Designing a nanobody against phosphocarrier protein HPr

Let's begin with a phenylalanine. It sits on a short helix of our target, the phosphocarrier protein HPr from Eubacteriales, and offers its aromatic ring to the binder, with a pair of lysines just before it in the chain. Our binder is a nanobody, a single antibody domain. Nothing here is measured: the structures are predictions, and each effect on binding is computed from them.

Here is the target: MKEFTYQIREQNGIHARPAAQLVKEAQKFSSDLTVEKDGRSANLKKLFALMALNVRCGDKVVLSVSGPDEQNAMQSLKTFFQEYL

And here is the starting nanobody: QVQLVESGGGLVQAGGSLRLSCAASGRTFSRLEFGWFRQAPGKEREIVGAIDVSGSKTYYADSVRGRVTISRDYAQNTVYLQMNSLKPEDTAVYYCAAFRVLGPGSPEPVDKLLYWGQGTQVTVSS

A model of the two together, with the target as the first chain:
């Protein structure tokens, strides 16, 4: 299992388009991928569960990855968050 | 392609109930997760709730928690939003959205995965 904490910089937070892009990226991997905000978590492969977290600019989130391709998955998520969120 | 058509909106008095329907056509219904969203005048579109592909897991926004229920009917390819104890602040255009769940490694662009309906107006009078 790998974890990564990130503070959201995107002005509109994780809104519909970046959320769909992130979920599409997450679906490339076999590992379990989750994001947590304020004690609530969402499966990164489920778009509307992710959007229900209502992640805003400035929020801190914790990414968790566990599975057979967890190293590649975490690297891809880090890159996505750092470039687009 | 997926097409979504919402229906069931209208004018209702505060405290009343309303059931919205979202008829889905096109790609396989059983591979879609669905969300209900709403947008009041001058406000950003916000999620109301969602239901997964299996129908067993639902999510609801805090502003509507306890007052709404989402269900899906695989025989009729339809998703429902049951709203009870309606308040004037629930007045909005309500949108159905669908997301097509693919297996690992699918190259499909986002435009082929996320679909929106045209919306149905719900007006709650005091």
């Amino acid at each position: 299992m790998k974890e990564f904490t990130y503070q959201i910089r995107e002005q509109n937070g994780i809104h519909a388009r970046p959320a769909a892009q992130l979920v599409k990226e997450a679906q490339k991997f076999s590992s379990d991928l989750t994001v947590e905000k304020d004690g609530r978590s969402a499966n990164l492969k489920k778009l509307f569960a992710l959007m229900a977290l209502n992640v805003r600019c400035g929020d801190k989130v914790v990414l968790s990855v566990s599975g057979p391709d967890e190293q590649n998955a975490m690297q891809s998520l880090k890159t996505f968050f750092q470039e687009y969120l | 392609q997926v097409q979504l058509v919402e229906s069931g909106g209208g004018l209702v008095q505060a405290g009343g109930s309303l059931r919205l329907s979202c008829a889905a056509s096109g790609r396989t219904f059983s591979r879609l997760e669905f969300g209900w969203f709403r947008q009041a005048p001058g406000k950003e579109r916000e999620i109301v709730g969602a239901i997964d592909v299996s129908g067993s897991k639902t999510y609801y926004a805090d502003s509507v928690r306890g007052r709404v229920t989402i269900s899906r009917d695989y025989a009729q390819n339809t998703v429902y939003l049951q709203m009870n104890s309606l308040k004037p602040e629930d007045t909005a255009v309500y949108y159905c959205a669908a997301f097509r769940v693919l297996g690992p490694g699918s190259p499909e662009p986002v435009d082929k995965l996320l679909y929106w309906g045209q919306g149905t107006q719900v007006t709650v009078s005091s």

Numbering runs sequentially along each chain, with no antibody scheme applied. Our phenylalanine is the target's Phe48, and the nanobody surrounds it with framework residues and side chains from its binding loops, CDR1, CDR2 and CDR3. CDR3 also reaches a second target helix, which carries Arg17, Ala20 and Lys24. In each trial a script makes one substitution in the best design so far, which we'll call the incumbent.

1. We start in the nanobody's CDR1 with Glu33 to Phe, and computed binding goes down sharply. The glutamate lies against the target's Lys46, Leu47 and Phe48, and hydrogen-bonds to the backbone of the latter two. That is where the short helix begins, and exposed backbone NH groups at the start of a helix welcome a carboxylate. A phenyl ring is bulkier and cannot make those bonds, which probably explains the loss, though this variant cannot be placed on the target reliably.

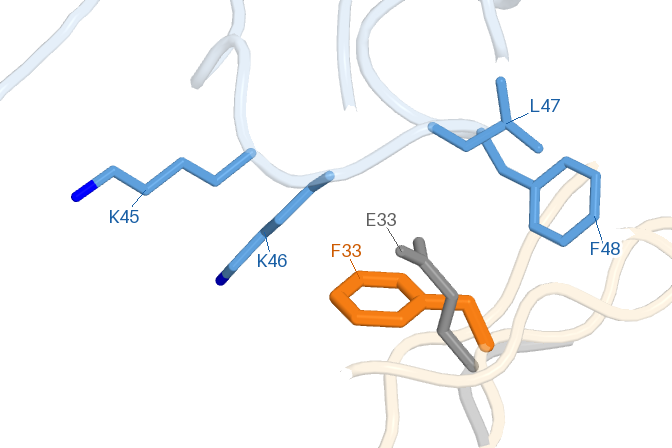
Glu33 to Phe beside the target's Lys45, Lys46, Leu47 and Phe48, with the old side chain in gray, the new one in orange and target residues in blue. Dashes in these pictures mark polar contacts in a single prediction; a bond that most other predictions lack is treated as absent in the text.

2. Next is Leu102 to Met, in CDR3. Computed binding stays about level. Leucine only brushes the target's Gln27, and methionine does the same. Exchanging one hydrophobic side chain for another seems to matter little at the rim of the interface, and the incumbent stays.

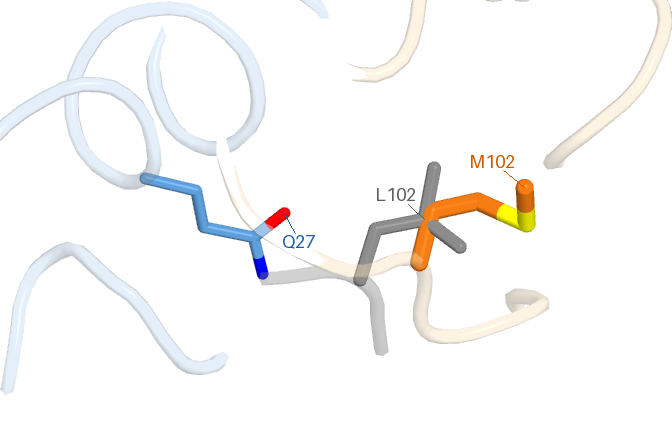
Leu102 to Met, shown with the target's Gln27.

3. Back in CDR1, Glu33 to Gln sends computed binding down. Glutamine has nearly the shape of glutamate, and it still rests against the target's Lys46 and Phe48. Its hydrogen bonds, however, go to the backbone of Lys45 and Leu47, where glutamate's go to Leu47 and Phe48. I infer that shape and polarity are not enough: the negative charge probably helps too, at the start of a helix and next to lysines. We keep the glutamate.

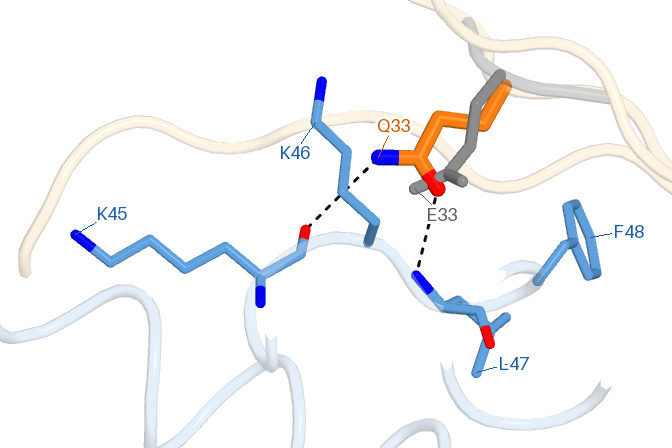
Glu33 to Gln, with the target's Lys45 through Phe48.

4. With Pro107 to Ser, in CDR3, computed binding hardly moves. Either residue just grazes the target's Lys24, and proline's rigidity appears dispensable here. Notice that the nanobody's Glu33 loses its hydrogen bond to the backbone of the target's Phe48, at no evident cost. That bond alone is therefore unlikely to explain the glutamine result. The incumbent is unchanged.

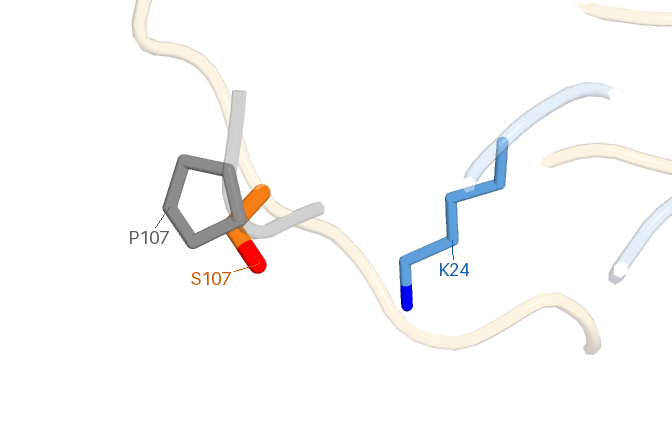
Pro107 to Ser near the target's Lys24.

5. Now take Ala50 to Glu, in CDR2. Computed binding goes down. Both residues touch the target's Phe48, but a small methyl group has given way to a long, charged side chain beside a hydrophobic ring. The nanobody's Tyr59 also loses contact with the target's Ala49. Crowding and the cost of burying a charge are both plausible causes, so a glutamate that suits position 33 need not suit another spot by the same ring. Alanine stays.

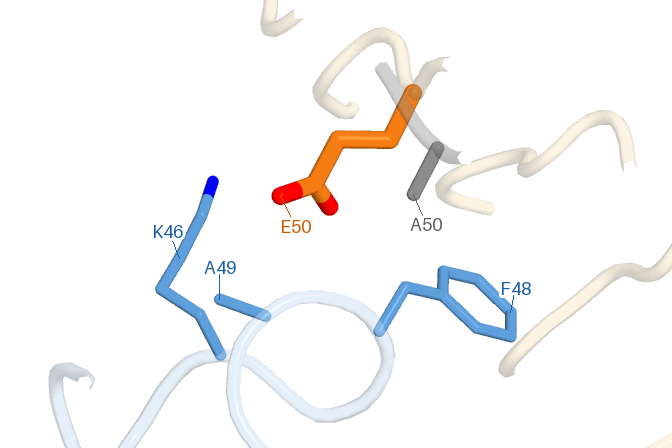
Ala50 to Glu among the target's Lys46, Phe48 and Ala49.

6. For Glu33 to Leu, in CDR1, computed binding goes down. The modelled complex is too uncertain for us to read new contacts, but we know leucine cannot supply the glutamate's hydrogen bonds to the target backbone. Phenylalanine, glutamine and leucine have now all fallen short, and what they all lack is the carboxylate. Although the target's Leu47 and Phe48 have hydrophobic side chains, this position seems to answer to their backbone.

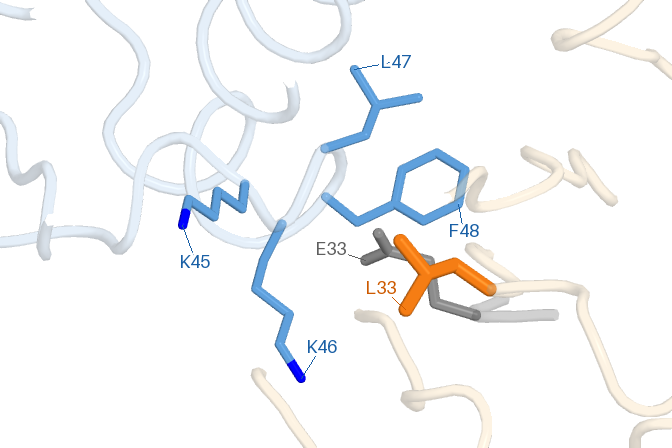
Glu33 to Leu alongside the target's Lys45, Lys46, Leu47 and Phe48.

7. Pro104 to Ala, in CDR3, leaves computed binding much as it is. The proline leans on the target's Lys28, whereas alanine has only a glancing contact with Gln27. Elsewhere, the nanobody's framework Asp62 forms a salt bridge with the target's Arg40. Either these changes offset each other or neither matters much, and we keep the incumbent.

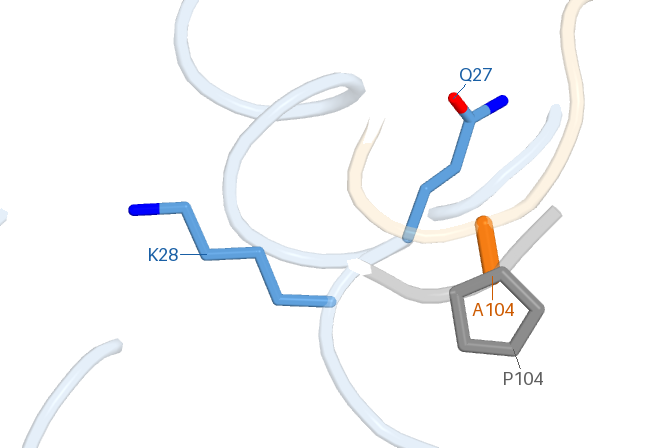
Pro104 to Ala, with the target's Gln27 and Lys28.

8. At the same position, Pro104 to Gln makes no real difference to computed binding. Glutamine preserves the contact with the target's Lys28 and adds a hydrogen bond to that residue's backbone. Why no reward? A bond at the edge of an interface competes with water, and fixing a flexible side chain has a cost, so the net gain may be negligible. Proline remains.

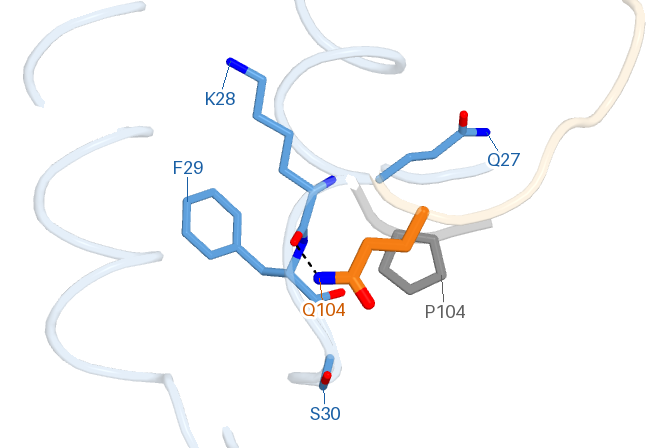
Pro104 to Gln next to the target's Gln27, Lys28, Phe29 and Ser30.

9. Near the end of CDR3 we try Leu114 to Asp, and computed binding goes down a long way. Leucine is part of the hydrophobic wall around the target's Phe48. With aspartate, the prediction settles on no trustworthy arrangement of the two proteins. The likely trouble is twofold: we remove nonpolar surface, and we put a charge where it would be poorly hydrated.

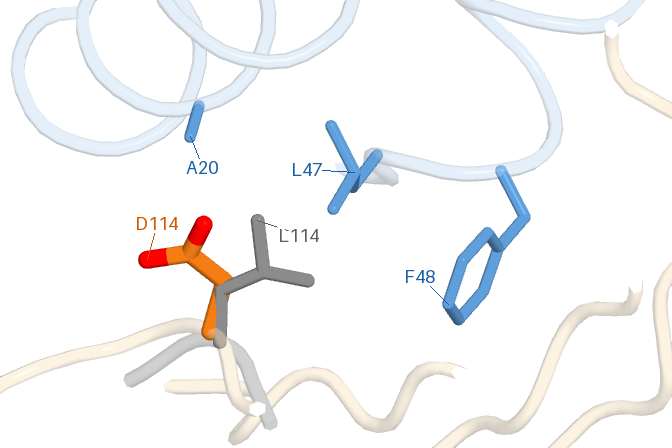
Leu114 to Asp, with the target's Ala20, Leu47 and Phe48.

10. What about Leu114 to Ala? Computed binding goes down, though less than with aspartate. Again the complex is too doubtful to show what replaces leucine's contact with the target's Phe48. Alanine brings no charge, so the comparison suggests that losing hydrophobic bulk is costly in itself, and that a charge adds to the damage. We keep leucine.

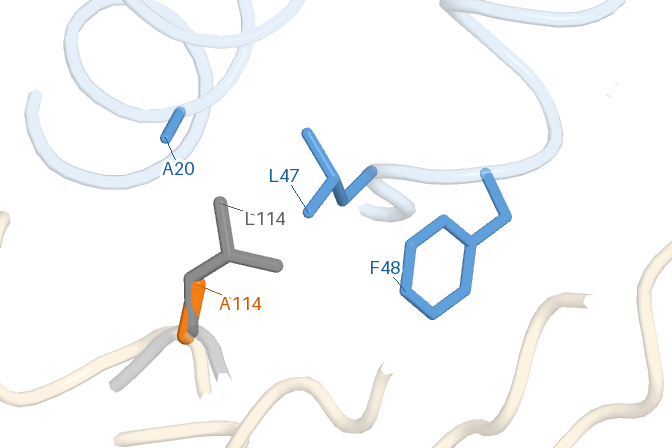
Leu114 to Ala, seen with the target's Ala20, Leu47 and Phe48.

11. At the base of CDR3 comes Ala97 to Ser, and computed binding holds steady. Serine touches the target's Phe48 as alanine does, so there seems to be room for a hydroxyl. The nanobody's Leu114 slips out of contact with that ring without a penalty, a hint that the leucine may also matter for supporting its own loop. The incumbent stands.

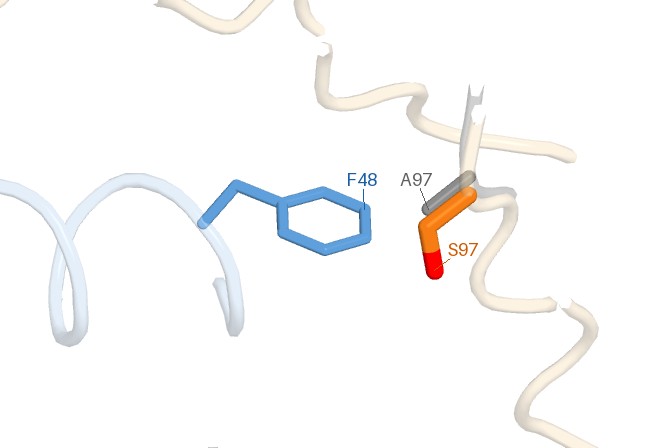
Ala97 to Ser beside the target's Phe48.

12. Computed binding is about the same after Gly103 to Asn, in CDR3. Neither residue makes a lasting contact with the target. The neighbouring Leu102 now settles against the target's Lys24, perhaps through a small shift in the loop, but this brings no benefit and we retain glycine.

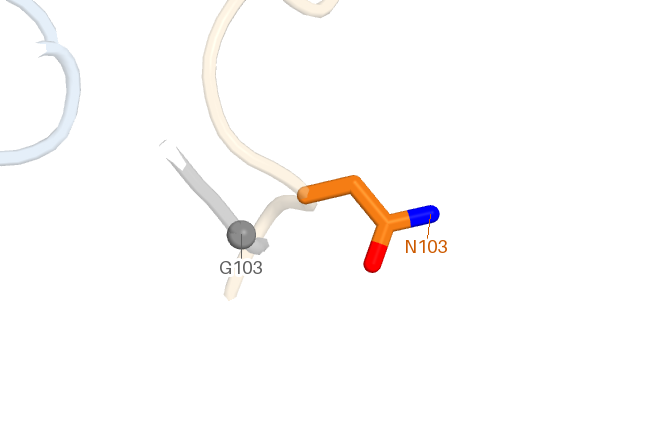
Gly103 to Asn, with no target residue near enough to be drawn.

13. We return to the neighbouring position with Pro104 to Thr, and computed binding is essentially unchanged. Proline's contact with the target's Lys28 gives way to a light touch on Gln27 and Lys28. Since alanine, glutamine and threonine all do about as well as proline, this part of CDR3 appears to contribute little. The incumbent carries on.

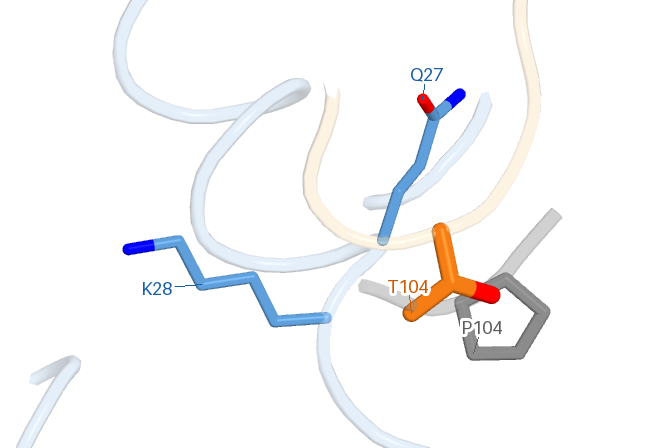
Pro104 to Thr near the target's Gln27 and Lys28.

14. Over in CDR2, Tyr59 to Arg makes computed binding go up. Tyrosine rests on the target's Ala49. Arginine keeps that contact, extends it to the target's Ala52, and hydrogen-bonds to the backbone of Ser41 in a nearby strand. Its build seems to suit the spot, with a long stem to lie across the alanines and a polar tip to reach the strand. The salt bridge from the nanobody's Asp62 to the target's Arg40 also appears, but we saw it in trial 7 without a gain, so I hesitate to credit it. The Arg59 design becomes the incumbent.

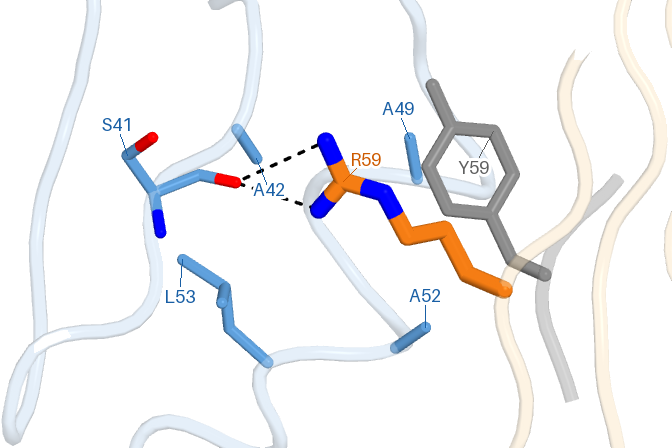
Tyr59 to Arg, with the target's Ser41, Ala42, Ala49, Ala52 and Leu53.

15. On that design we make Gly35 to Ser, in CDR1. Computed binding goes down. Glycine scarcely meets the target's Phe48, while serine presses against it, and the nanobody's Val110 gains a contact with the target's Lys24. So more contact need not be better. My reading is that glycine leaves space for the ring, and that even a small polar side chain intrudes. Glycine stays.

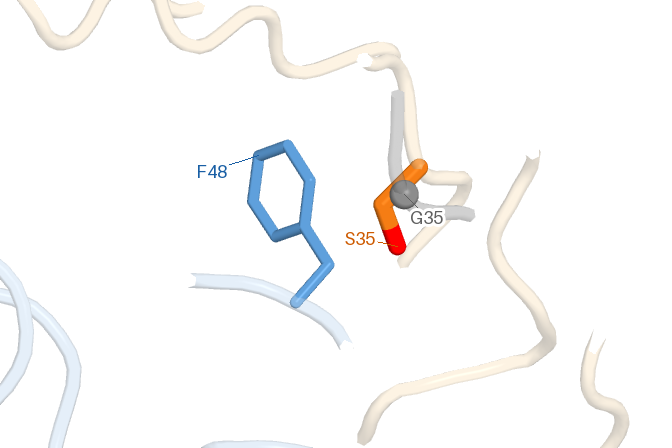
Gly35 to Ser next to the target's Phe48.

16. Lys112 to Asn, in CDR3, has no appreciable effect on computed binding. Neither side chain engages the target consistently, although the nanobody's Pro104 regains its contact with the target's Lys28. Simply removing a positive charge here appears to achieve little, and the Arg59 design remains the incumbent.

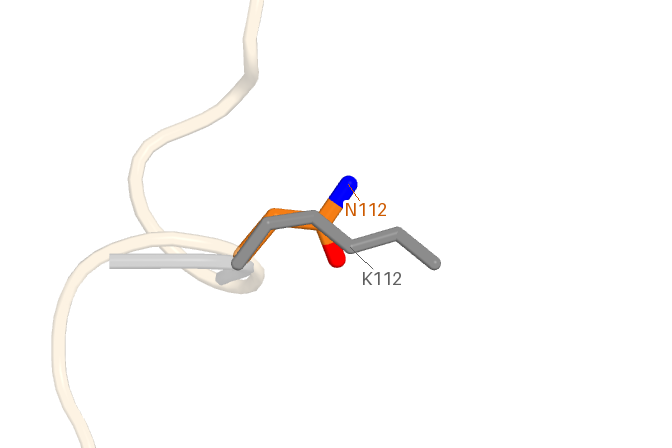
Lys112 to Asn, with no target residue within drawing range.

17. Also in CDR3, we make Arg100 to Tyr, and computed binding goes up. Neither residue has a steady contact with the target, so direct contacts don't explain this. The nanobody's Leu113 does come back against the target's Lys24, and tyrosine may help arrange the loop, but that is conjecture. Tyr100 joins Arg59 in the incumbent.

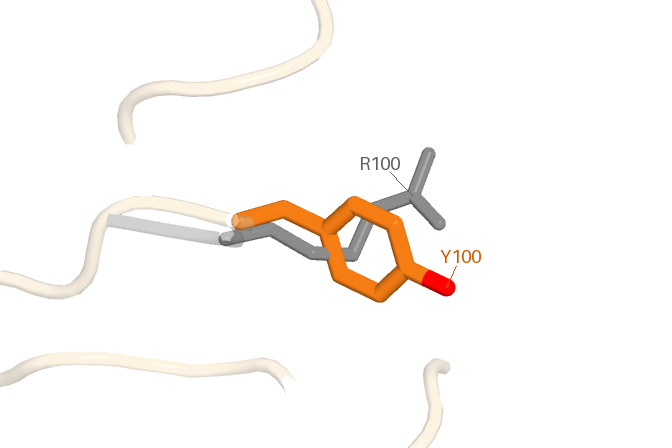
Arg100 to Tyr, with no target residue close enough to show.

18. In CDR2 we make Lys57 to Asp. Computed binding goes up by a large margin. The lysine sits close to the target's Lys46, positive against positive, and aspartate forms a salt bridge with that same residue. The nanobody's Arg59 also renews its contact with the target's Ala49. Replacing a repulsion with an attraction plausibly pays twice, which would account for the size of the gain. We carry Asp57 forward.

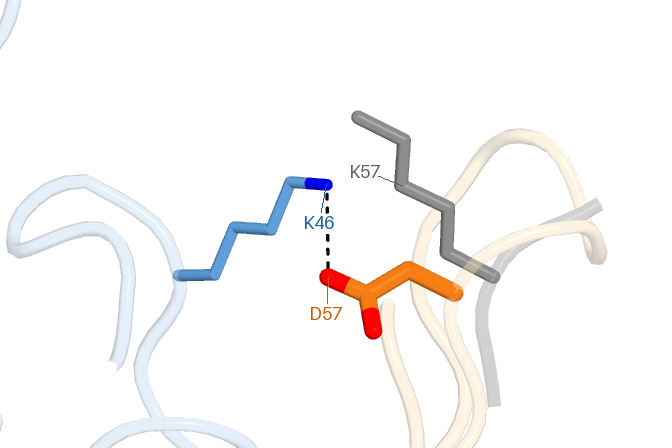
Lys57 to Asp beside the target's Lys46.

That gives us the best design of the run, combining Tyr59 to Arg, Arg100 to Tyr and Lys57 to Asp. Its computed binding is far above the starting design's, and its interface is predicted with confidence.

Here is its sequence: QVQLVESGGGLVQAGGSLRLSCAASGRTFSRLEFGWFRQAPGKEREIVGAIDVSGSDTRYADSVRGRVTISRDYAQNTVYLQMNSLKPEDTAVYYCAAFYVLGPGSPEPVDKLLYWGQGTQVTVSS

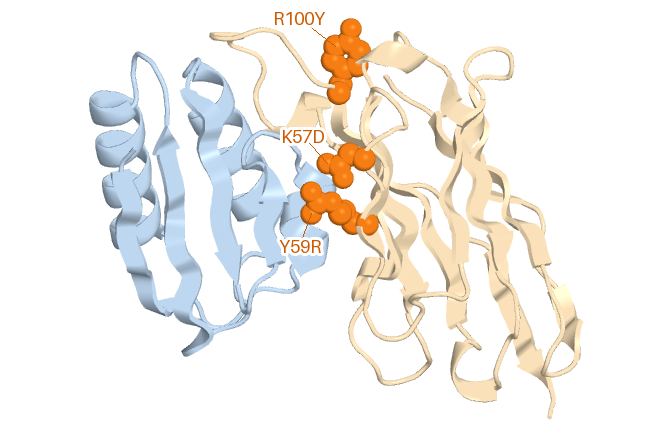
The whole final complex, with the target in pale blue, the nanobody in pale orange and the side chains that differ from the start as orange spheres.

So what does this target want from a binder? The predictions favor a hydrophobic pocket for its Phe48, lined by the nanobody's Phe37, Ile47, Phe99 and Leu114, of which only the leucine is tested here. They favor small residues close to the ring: glycine at 35, alanine at 50, and alanine or serine at 97.

Beside that pocket, they favor acidic side chains, with Glu33 meeting the backbone at the start of the target's short helix and Asp57 pairing with its Lys46. In the final model, the nanobody's Asp52 pairs with that lysine too, while its Asp62 and Asp111 meet the target's Arg40 and Arg17, though these positions are untested. A long hydrogen-bond donor, arginine, suits position 59, and tyrosine is preferred to arginine at 100 for reasons that remain unclear. Nanobody positions 102, 103, 104, 107 and 112 tolerate the substitutions tried but gain nothing from them. Above all, the predictions advise against giving up the carboxylate at 33, shrinking Leu114, crowding the target's Phe48 or burying a charge beside it, and facing the target's Lys46 with another positive charge.